Client: My target is fungal nuclear transport factor 2: MDPNSAAAQVAQQFSDFYYQSFDNNRTALNNLYRPTSVMTFETGKFTGAEIIEKLSTLPFNKVQHKITTVDAHIIDPATQTLLVMVTGQLLVDDEQNPQYFAQSFVLVKEETSGSYYISHDLFRLNYS

The starting binder is this nanobody: EVQLVESGGGLVQAGGSLRLSCVASGITFQFVKIAWYRQPPGNERDWVATILLSDIDYADSVKGRFTVSRDNAKNTLYLQMNSLEPEDTATYYCWDEYNKIWGQGTLVTVSS

Modelled complex:
């Protein structure tokens, strides 16, 4: 399989898993972050355990993400590190108008476990 | 192309043990829900176990005897079957719930 096609498959499966978990079982996402992980969430910056705390305290009862695009770049083929860019829409609680978002991830594959983790996470709502 | 291939089936005496493997291509097991099912002769497929990340669920009939594990580096799912009974005789299948794809199956026969 072409490395770019393989990266695109990983990115798509990751993105679908991420937002399905975010919307339905958000604590499952805790396993994807490490003490060294860095997150920008809007204007806030969080590291390690702060990321878990941020995700657990978001001010809504329900959310629904709809992915529009997923793109992937191979940052480092030796370590299988991927840059993932997601664009889409989300609905918070019973709101009628979706909000647009963009989110970028850097996925790093751990050598010992073969599992991916999120080393970087940048999330923005798109205002216009 | 998405594929699942099971292996490790065979003939084993009651009380014995066997380990099945399910190797994947085009599927990242870390991010998709994968299950083991089994089909006894002349019967429908029965759910055995499901894994997503570290969450593993087992059917009551196999709890305590079967263990699911995953090697993400080899993209392989395992089913360790202990204390086998003749009622465990079946063709065992991997199921990828994300892509809706079955493996071809591997036959396990437990003799008394």
């Amino acid at each position: 399989m072409d490395p770019n096609s393989a990266a695109a498959q990983v990115a798509q499966q990751f993105s679908d898993f991420y937002y399905q978990s975010f919307d339905n079982n958000r604590t499952a996402l805790n396993n994807l972050y490490r003490p060294t992980s860095v997150m920008t969430f809007e204007t806030g910056k969080f590291t390690g355990a702060e990321i878990i705390e941020k995700l657990s305290t978001l001010p809504f009862n329900k959310v629904q993400h709809k992915i529009t695009t997923v793109d992937a770049h191979i940052i480092d083929p030796a370590t299988q590190t991927l840059l993932v860019m997601v664009t889409g829409q989300l609905l918070v609680d019973d709101e009628q108008n979706p909000q647009y978002f963009a989110q970028s991830f850097v996925l790093v594959k751990e050598e010992t476990s073969g599992s991916y983790y999120i080393s970087h996470d940048l999330f923005r709502l798109n205002y216009s | 192309e998405v594929q699942l291939v099971e292996s490790g089936g065979g003939l084993v005496q009651a009380g014995g043990s066997l380990r099945l493997s399910c190797v994947a291509s085009g599927i990242t097991f870390q991010f998709v829900k994968i299950a083991w099912y089994r089909q006894p002769p002349g019967n429908e497929r029965d759910w055995v176990a499901t894994i997503l990340l570290s969450d593993i669920d087992y059917a009551d009939s196999v709890k305590g005897r079967f263990t699911v594990s995953r090697d993400n580096a080899k993209n392989t799912l395992y089913l360790q079957m202990n204390s086998l009974e003749p009622e465990d005789t079946a063709t065992y299948y991997c199921w990828d719930e994300y892509n809706k794809i079955w493996g071809q199956g591997t036959l396990v026969t437990v003799s008394s």

Where does it sit?

Consultant: Against a helix carrying the target's Gln13, Phe14, Asp16 and Phe17, and a strand carrying its Gly114, Ser115 and Tyr116. The binder's CDR1 loop spans both, CDR2 and CDR3 meet the helix, and framework Asn72 meets the strand. Numbering is sequential along each chain, not by an antibody scheme. All structures and shifts in binding here are computed, with no measurement to confirm them.

Client: Taking the best design so far as the parent, what about changing binder threonine 28 to leucine, leucine 52 to arginine and tyrosine 98 to phenylalanine?

Consultant: Predicted binding is weaker. Leu28 gains packing against the target's Val10 and Tyr116 but lacks threonine's side-chain hydrogen bond to target Gln13. Arg52 leaves target Phe17, and Phe98, having no hydroxyl, loses the hydrogen bond to target Asp16. Binder positions 32 and 98 also stop packing against Gln13. No single change can be blamed.

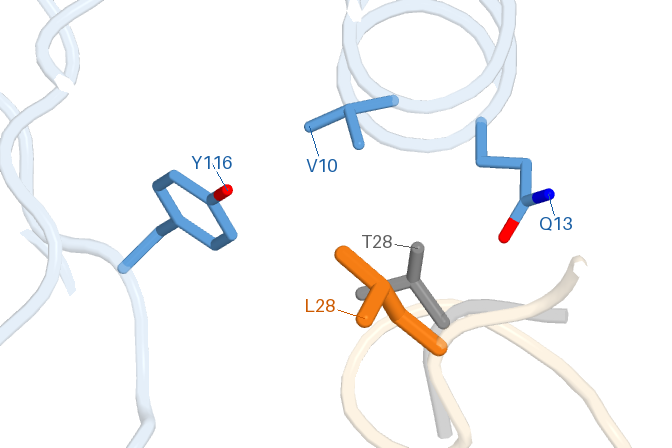
Threonine 28 (old, gray) to leucine (new, orange), with the target's Val10, Gln13 and Tyr116 in blue. Here and below, any dashes link polar atoms that lie close in one sampled model; the description keeps to bonds found in a majority of the models.

Client: And isoleucine 27 to threonine with phenylalanine 31 to tryptophan?

Consultant: That mutant comes out far behind in the prediction and cannot be placed reliably on the target. In the parent, Ile27 only grazes target Gln13, while Phe31 nestles among the target's Gln13, Phe14, Phe17 and Tyr116. Tryptophan may be too bulky for that largely aromatic pocket, though its effect is not isolated.

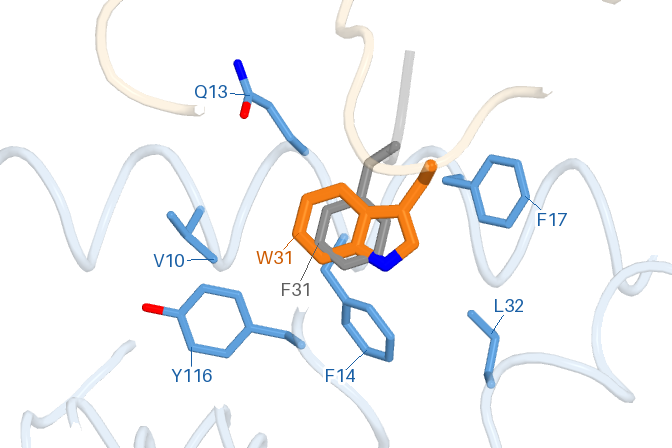
Phenylalanine 31 to tryptophan, among target Gln13, Phe14, Phe17 and Tyr116.

Client: What about serine 54 to glycine and aspartate 57 to asparagine?

Consultant: Predicted binding is essentially unchanged, so the parent stays. Ser54 has only a glancing contact with target Asn31 to lose, and binder position 57 makes no lasting contact with either side chain.

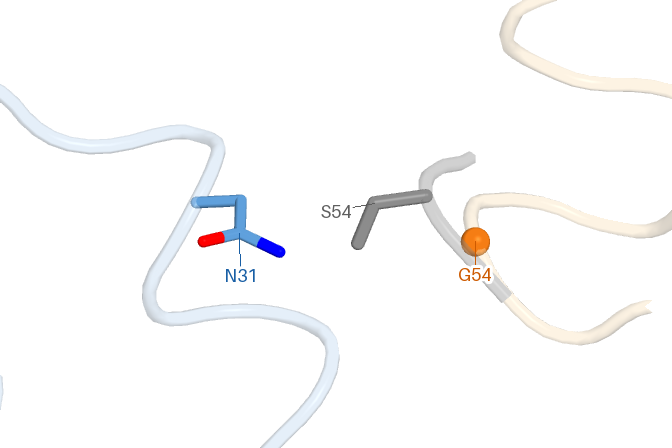
Serine 54 to glycine, near target Asn31.

Client: Glutamine 30 to arginine, phenylalanine 31 to leucine and tyrosine 98 to threonine?

Consultant: The calculation strongly disfavors these and gives no dependable complex. The parent's Gln30 hydrogen-bonds to the backbone of target Tyr116, its Phe31 fills the pocket, and its Tyr98 hydrogen-bonds to target Asp16. Disturbing them together plausibly removes too much support.

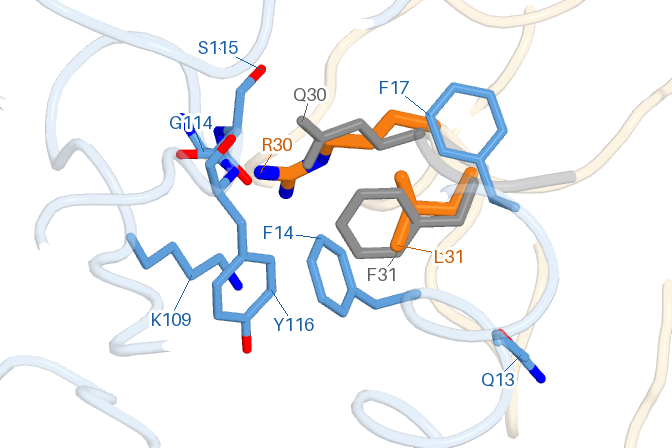
Phenylalanine 31 to leucine and glutamine 30 to arginine, overlaid on the parent's pose beside target Phe14, Phe17, Ser115 and Tyr116.

Client: What does leucine 52 to lysine do alone?

Consultant: It comes out about level in the prediction and is not kept. Leucine rests against target Phe17, whereas lysine hydrogen-bonds to target Gln20. The polar contact seems to compensate for the hydrophobic one.

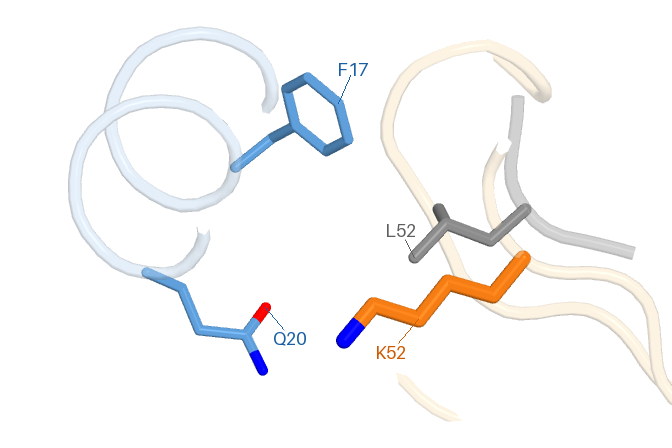
Leucine 52 to lysine, with target Phe17 and Gln20.

Client: And glycine 26 to glutamate with phenylalanine 31 to tyrosine?

Consultant: The pair is expected to reduce affinity sharply, and the mutant's position on the target is uncertain. Gly26 uses its backbone to bond with target Gln13, which glutamate could also do. Tyrosine would push a hydroxyl into the hydrophobic pocket around binder position 31, so I suspect it more.

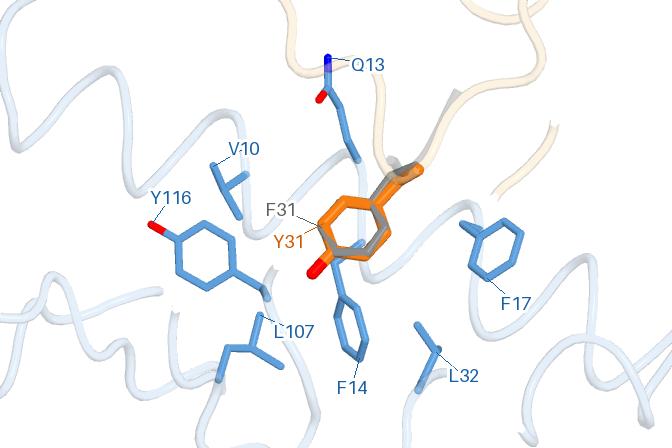
Phenylalanine 31 to tyrosine, among target Phe14, Phe17, Leu32, Leu107 and Tyr116.

Client: How does tyrosine 98 to histidine fare?

Consultant: It underperforms in silico. Histidine still touches and hydrogen-bonds to target Asp16, but loses tyrosine's packing against target Gln13. The shorter, mostly neutral side chain may engage this stretch of helix less well.

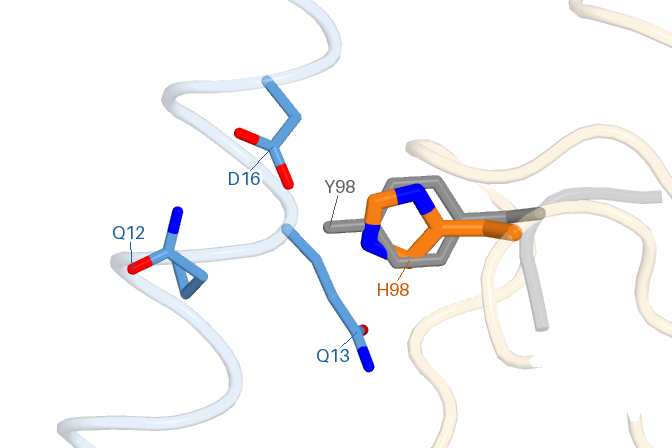
Tyrosine 98 to histidine, beside target Gln12, Gln13 and Asp16.

Client: And glutamine 30 to isoleucine?

Consultant: Predicted binding is far weaker, and this change alone leaves no trustworthy pose. Glutamine lies along the target's Ser115 and Tyr116 and hydrogen-bonds to the latter's backbone. Isoleucine's branched, nonpolar side chain cannot make that bond, which suggests the amide anchors the binder to the strand.

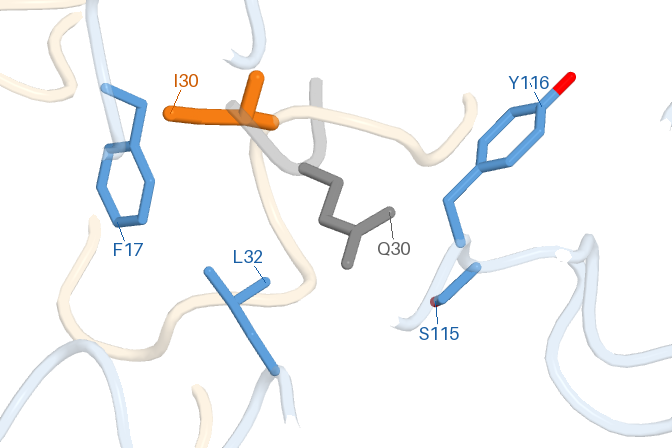
Glutamine 30 to isoleucine, with target Phe17, Leu32, Ser115 and Tyr116.

Client: What about isoleucine 27 to arginine, threonine 28 to isoleucine and phenylalanine 31 to isoleucine?

Consultant: This mutant falls far behind in the prediction, with no clear placement. It removes the Thr28 hydroxyl that bonds to target Gln13 and the Phe31 ring that meets the target's aromatic residues. Isoleucine probably fills that pocket poorly, but the other changes may contribute.

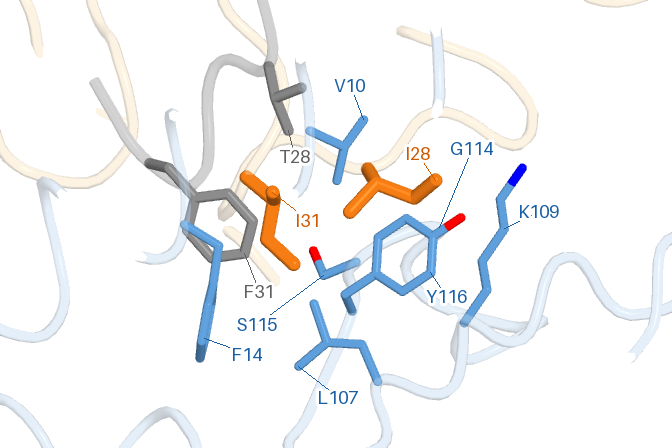
Phenylalanine 31 and threonine 28 each to isoleucine, with target Val10, Phe14 and Tyr116.

Client: And leucine 53 to glycine?

Consultant: Predicted binding is stronger, so this becomes the parent. Leucine lies against the target's Phe17 and Ala28, while glycine merely brushes Phe17, so the contacts do not explain the gain. Losing bulk or gaining backbone freedom might let CDR2 settle more comfortably.

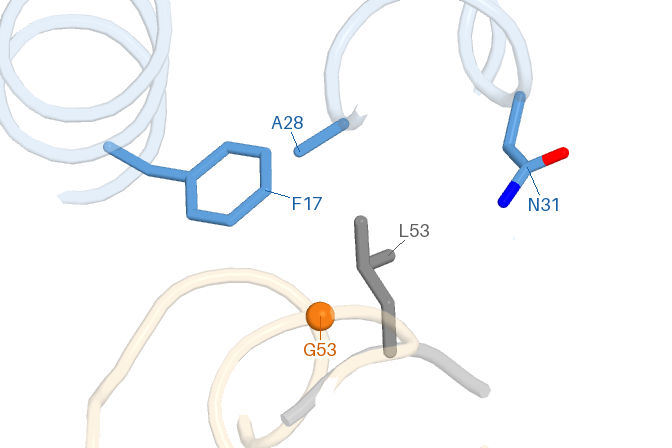
Leucine 53 to glycine, near target Phe17, Ala28 and Asn31.

Client: Glycine 26 to asparagine, phenylalanine 31 to leucine and tyrosine 98 to aspartate?

Consultant: These heavily underperform in silico, and no reliable arrangement emerges. The pocket again loses the binder's aromatic ring, and Asp98 would put a negative charge where tyrosine bonds to the target's negative Asp16. Either could hurt, and the fate of position 26's backbone bond to target Gln13 is unknown.

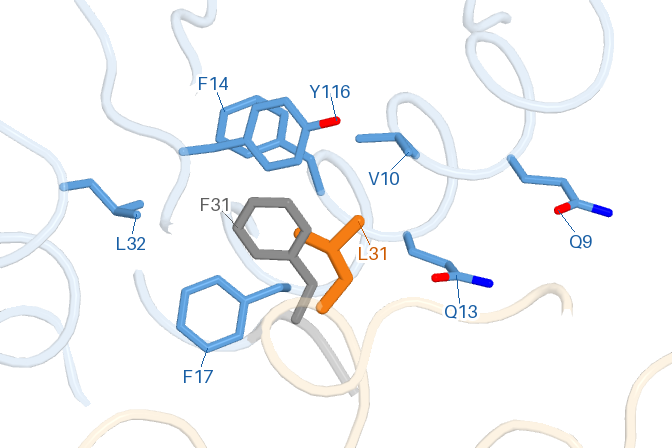
Phenylalanine 31 to leucine, overlaid on the parent's pose among target Gln13, Phe14, Phe17 and Tyr116.

Client: What does valine 32 to histidine do?

Consultant: It is disfavored by the calculation. Histidine keeps valine's packing against target Gln13 and adds a hydrogen bond to it, but binder Gly26 loses its backbone bond to that same residue. The new bond may come at the expense of a better arrangement.

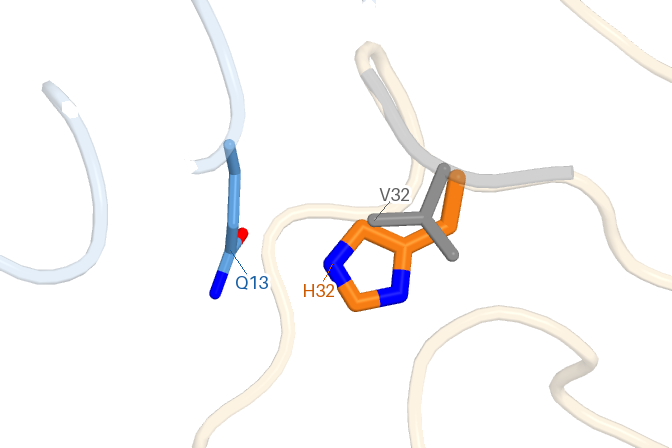
Valine 32 to histidine, beside target Gln13.

Client: And threonine 28 to valine with tyrosine 98 to arginine?

Consultant: The pair comes out ahead in the prediction, and both changes join the parent. Val28 gives up the side-chain hydrogen bond to target Gln13 but keeps the backbone one. Arg98 replaces tyrosine's hydrogen bond and packing at target Asp16 with a salt bridge. Pairing opposite charges is a plausible source of the gain, though neither change appears alone.

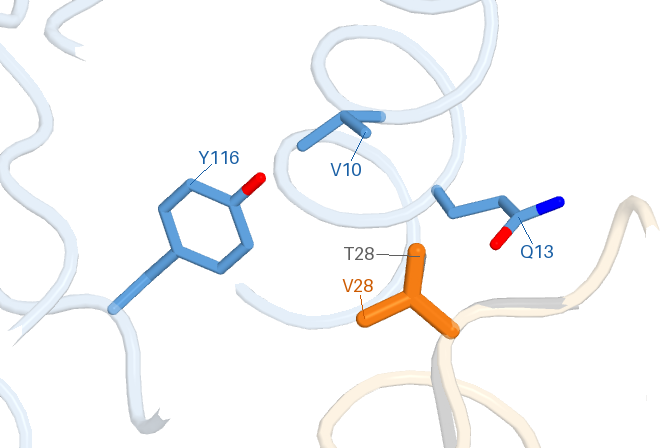
Threonine 28 to valine, with target Val10, Gln13 and Tyr116.

Client: How about leucine 52 to proline?

Consultant: It is expected to reduce affinity greatly. Leucine's packing against target Phe17 disappears and, unlike with lysine, nothing replaces it. Proline also restricts the backbone and may distort CDR2.

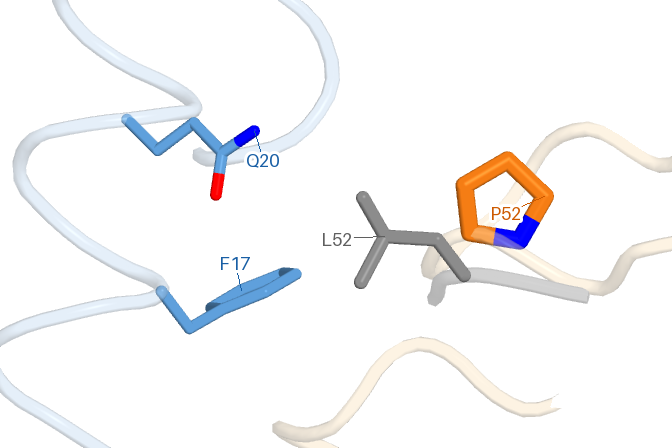
Leucine 52 to proline, with target Phe17 and Gln20.

Client: Glycine 26 to glutamate, phenylalanine 29 to valine and asparagine 99 to histidine?

Consultant: The calculation favors this mutant, which becomes the parent. Gly26 makes backbone bonds to the target's Gln9 and Gln13. Glu26 keeps the latter, hydrogen-bonds to Gln9 through its side chain, and lies against target Met1 and Gln9. Binder position 29 stays out of steady contact and His99 just reaches Gln13, while the binder's Val28 and Arg98 gain packing there. The credit cannot be divided, but seeing Glu26 tolerated strengthens the earlier suspicion of binder Tyr31.

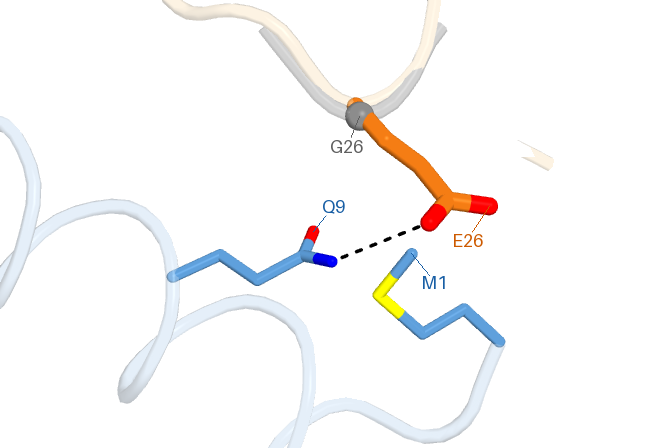
Glycine 26 to glutamate, beside target Met1 and Gln9.

Client: What about isoleucine 27 to proline, valine 28 to phenylalanine and leucine 52 to tyrosine?

Consultant: Predicted binding is much weaker. Pro27 gains contact with target Met1, Phe28 touches target Tyr116 as well as Val10, and Tyr52 stays on target Phe17. However, binder positions 26 and 28 lose their backbone bonds to target Gln13, Glu26 stops packing against target Gln9, and Arg98 comes off Gln13. Proline or the bulky Phe28 may shift CDR1 out of alignment.

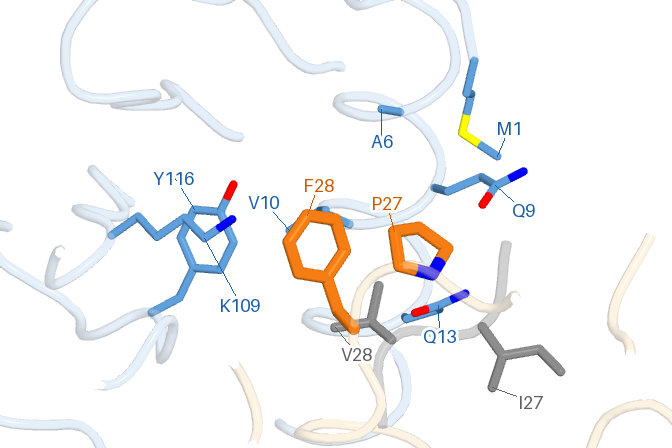
Valine 28 to phenylalanine and isoleucine 27 to proline, with target Met1, Gln9, Val10, Gln13 and Tyr116.

Client: And isoleucine 27 to threonine, glycine 53 to glutamate and serine 54 to glycine?

Consultant: This underperforms the parent in silico. Thr27, like isoleucine, only skims target Gln13. Glu53 packs more fully against target Phe17, but Gly54 loses the hydrogen bond that Ser54 makes to target Asn31 in this parent, and binder Val32 comes off Gln13. Serine may matter more than it does in the starting design, or a side chain at 53 may be unwelcome.

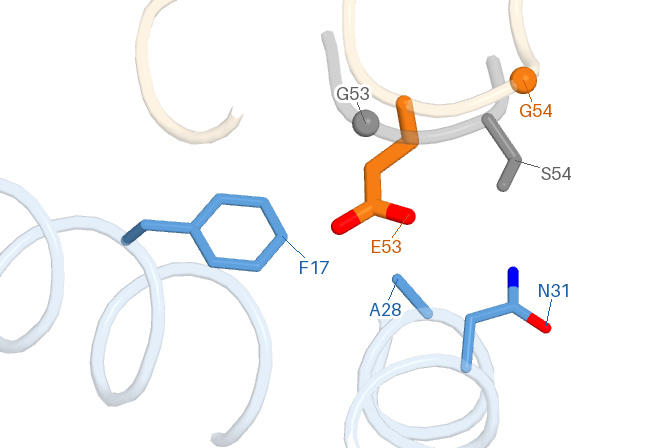
Glycine 53 to glutamate and serine 54 to glycine, near target Phe17, Ala28 and Asn31.

Client: Which design is best overall?

Consultant: The one carrying Glu26, Val28, Val29, Gly53, Arg98 and His99. Its predicted binding is far stronger than the starting design's, and its interface is modelled with confidence: EVQLVESGGGLVQAGGSLRLSCVASEIVVQFVKIAWYRQPPGNERDWVATILGSDIDYADSVKGRFTVSRDNAKNTLYLQMNSLEPEDTATYYCWDERHKIWGQGTLVTVSS

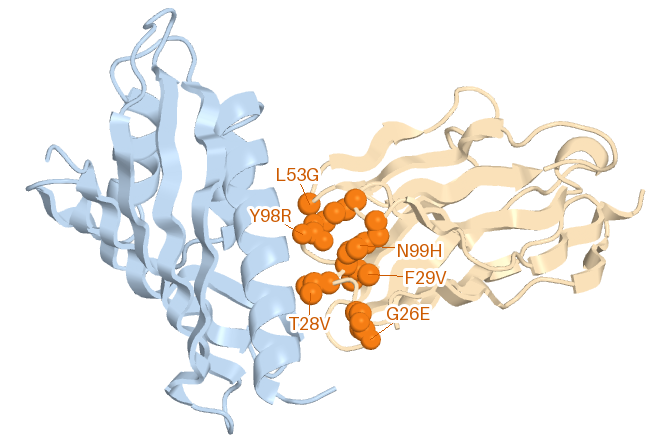
The whole final complex, with the target pale blue, the binder pale orange and side chains that differ from the start as orange spheres.

Client: So what does this target want from a binder?

Consultant: The predictions favor a CDR1 with glutamine at 30, bonding to the backbone of target Tyr116, and phenylalanine at 31, among the target's Phe14, Phe17 and Tyr116. Every mutant replacing Phe31 falls far behind, although each carries other changes. They also favor backbone bonds from binder positions 26 and 28 to target Gln13, with compact valines at 28 and 32. Glutamate at 26 reaching target Gln9 and arginine at 98 pairing with target Asp16 both belong to favored combinations.

In CDR2, the calculation prefers glycine at 53 and accepts either leucine at 52 against target Phe17 or lysine reaching target Gln20. Polar contacts complete the modelled interface: binder Ser54 with target Asn31, binder Asp55 with target Asn25, and framework Asn72 and Ala73 with the target's Ser113 to Ser115.

The predictions argue against proline at 52, histidine at 32 or 98, replacing Gln30 or Phe31, and gaining contacts at the cost of the backbone bonds to target Gln13.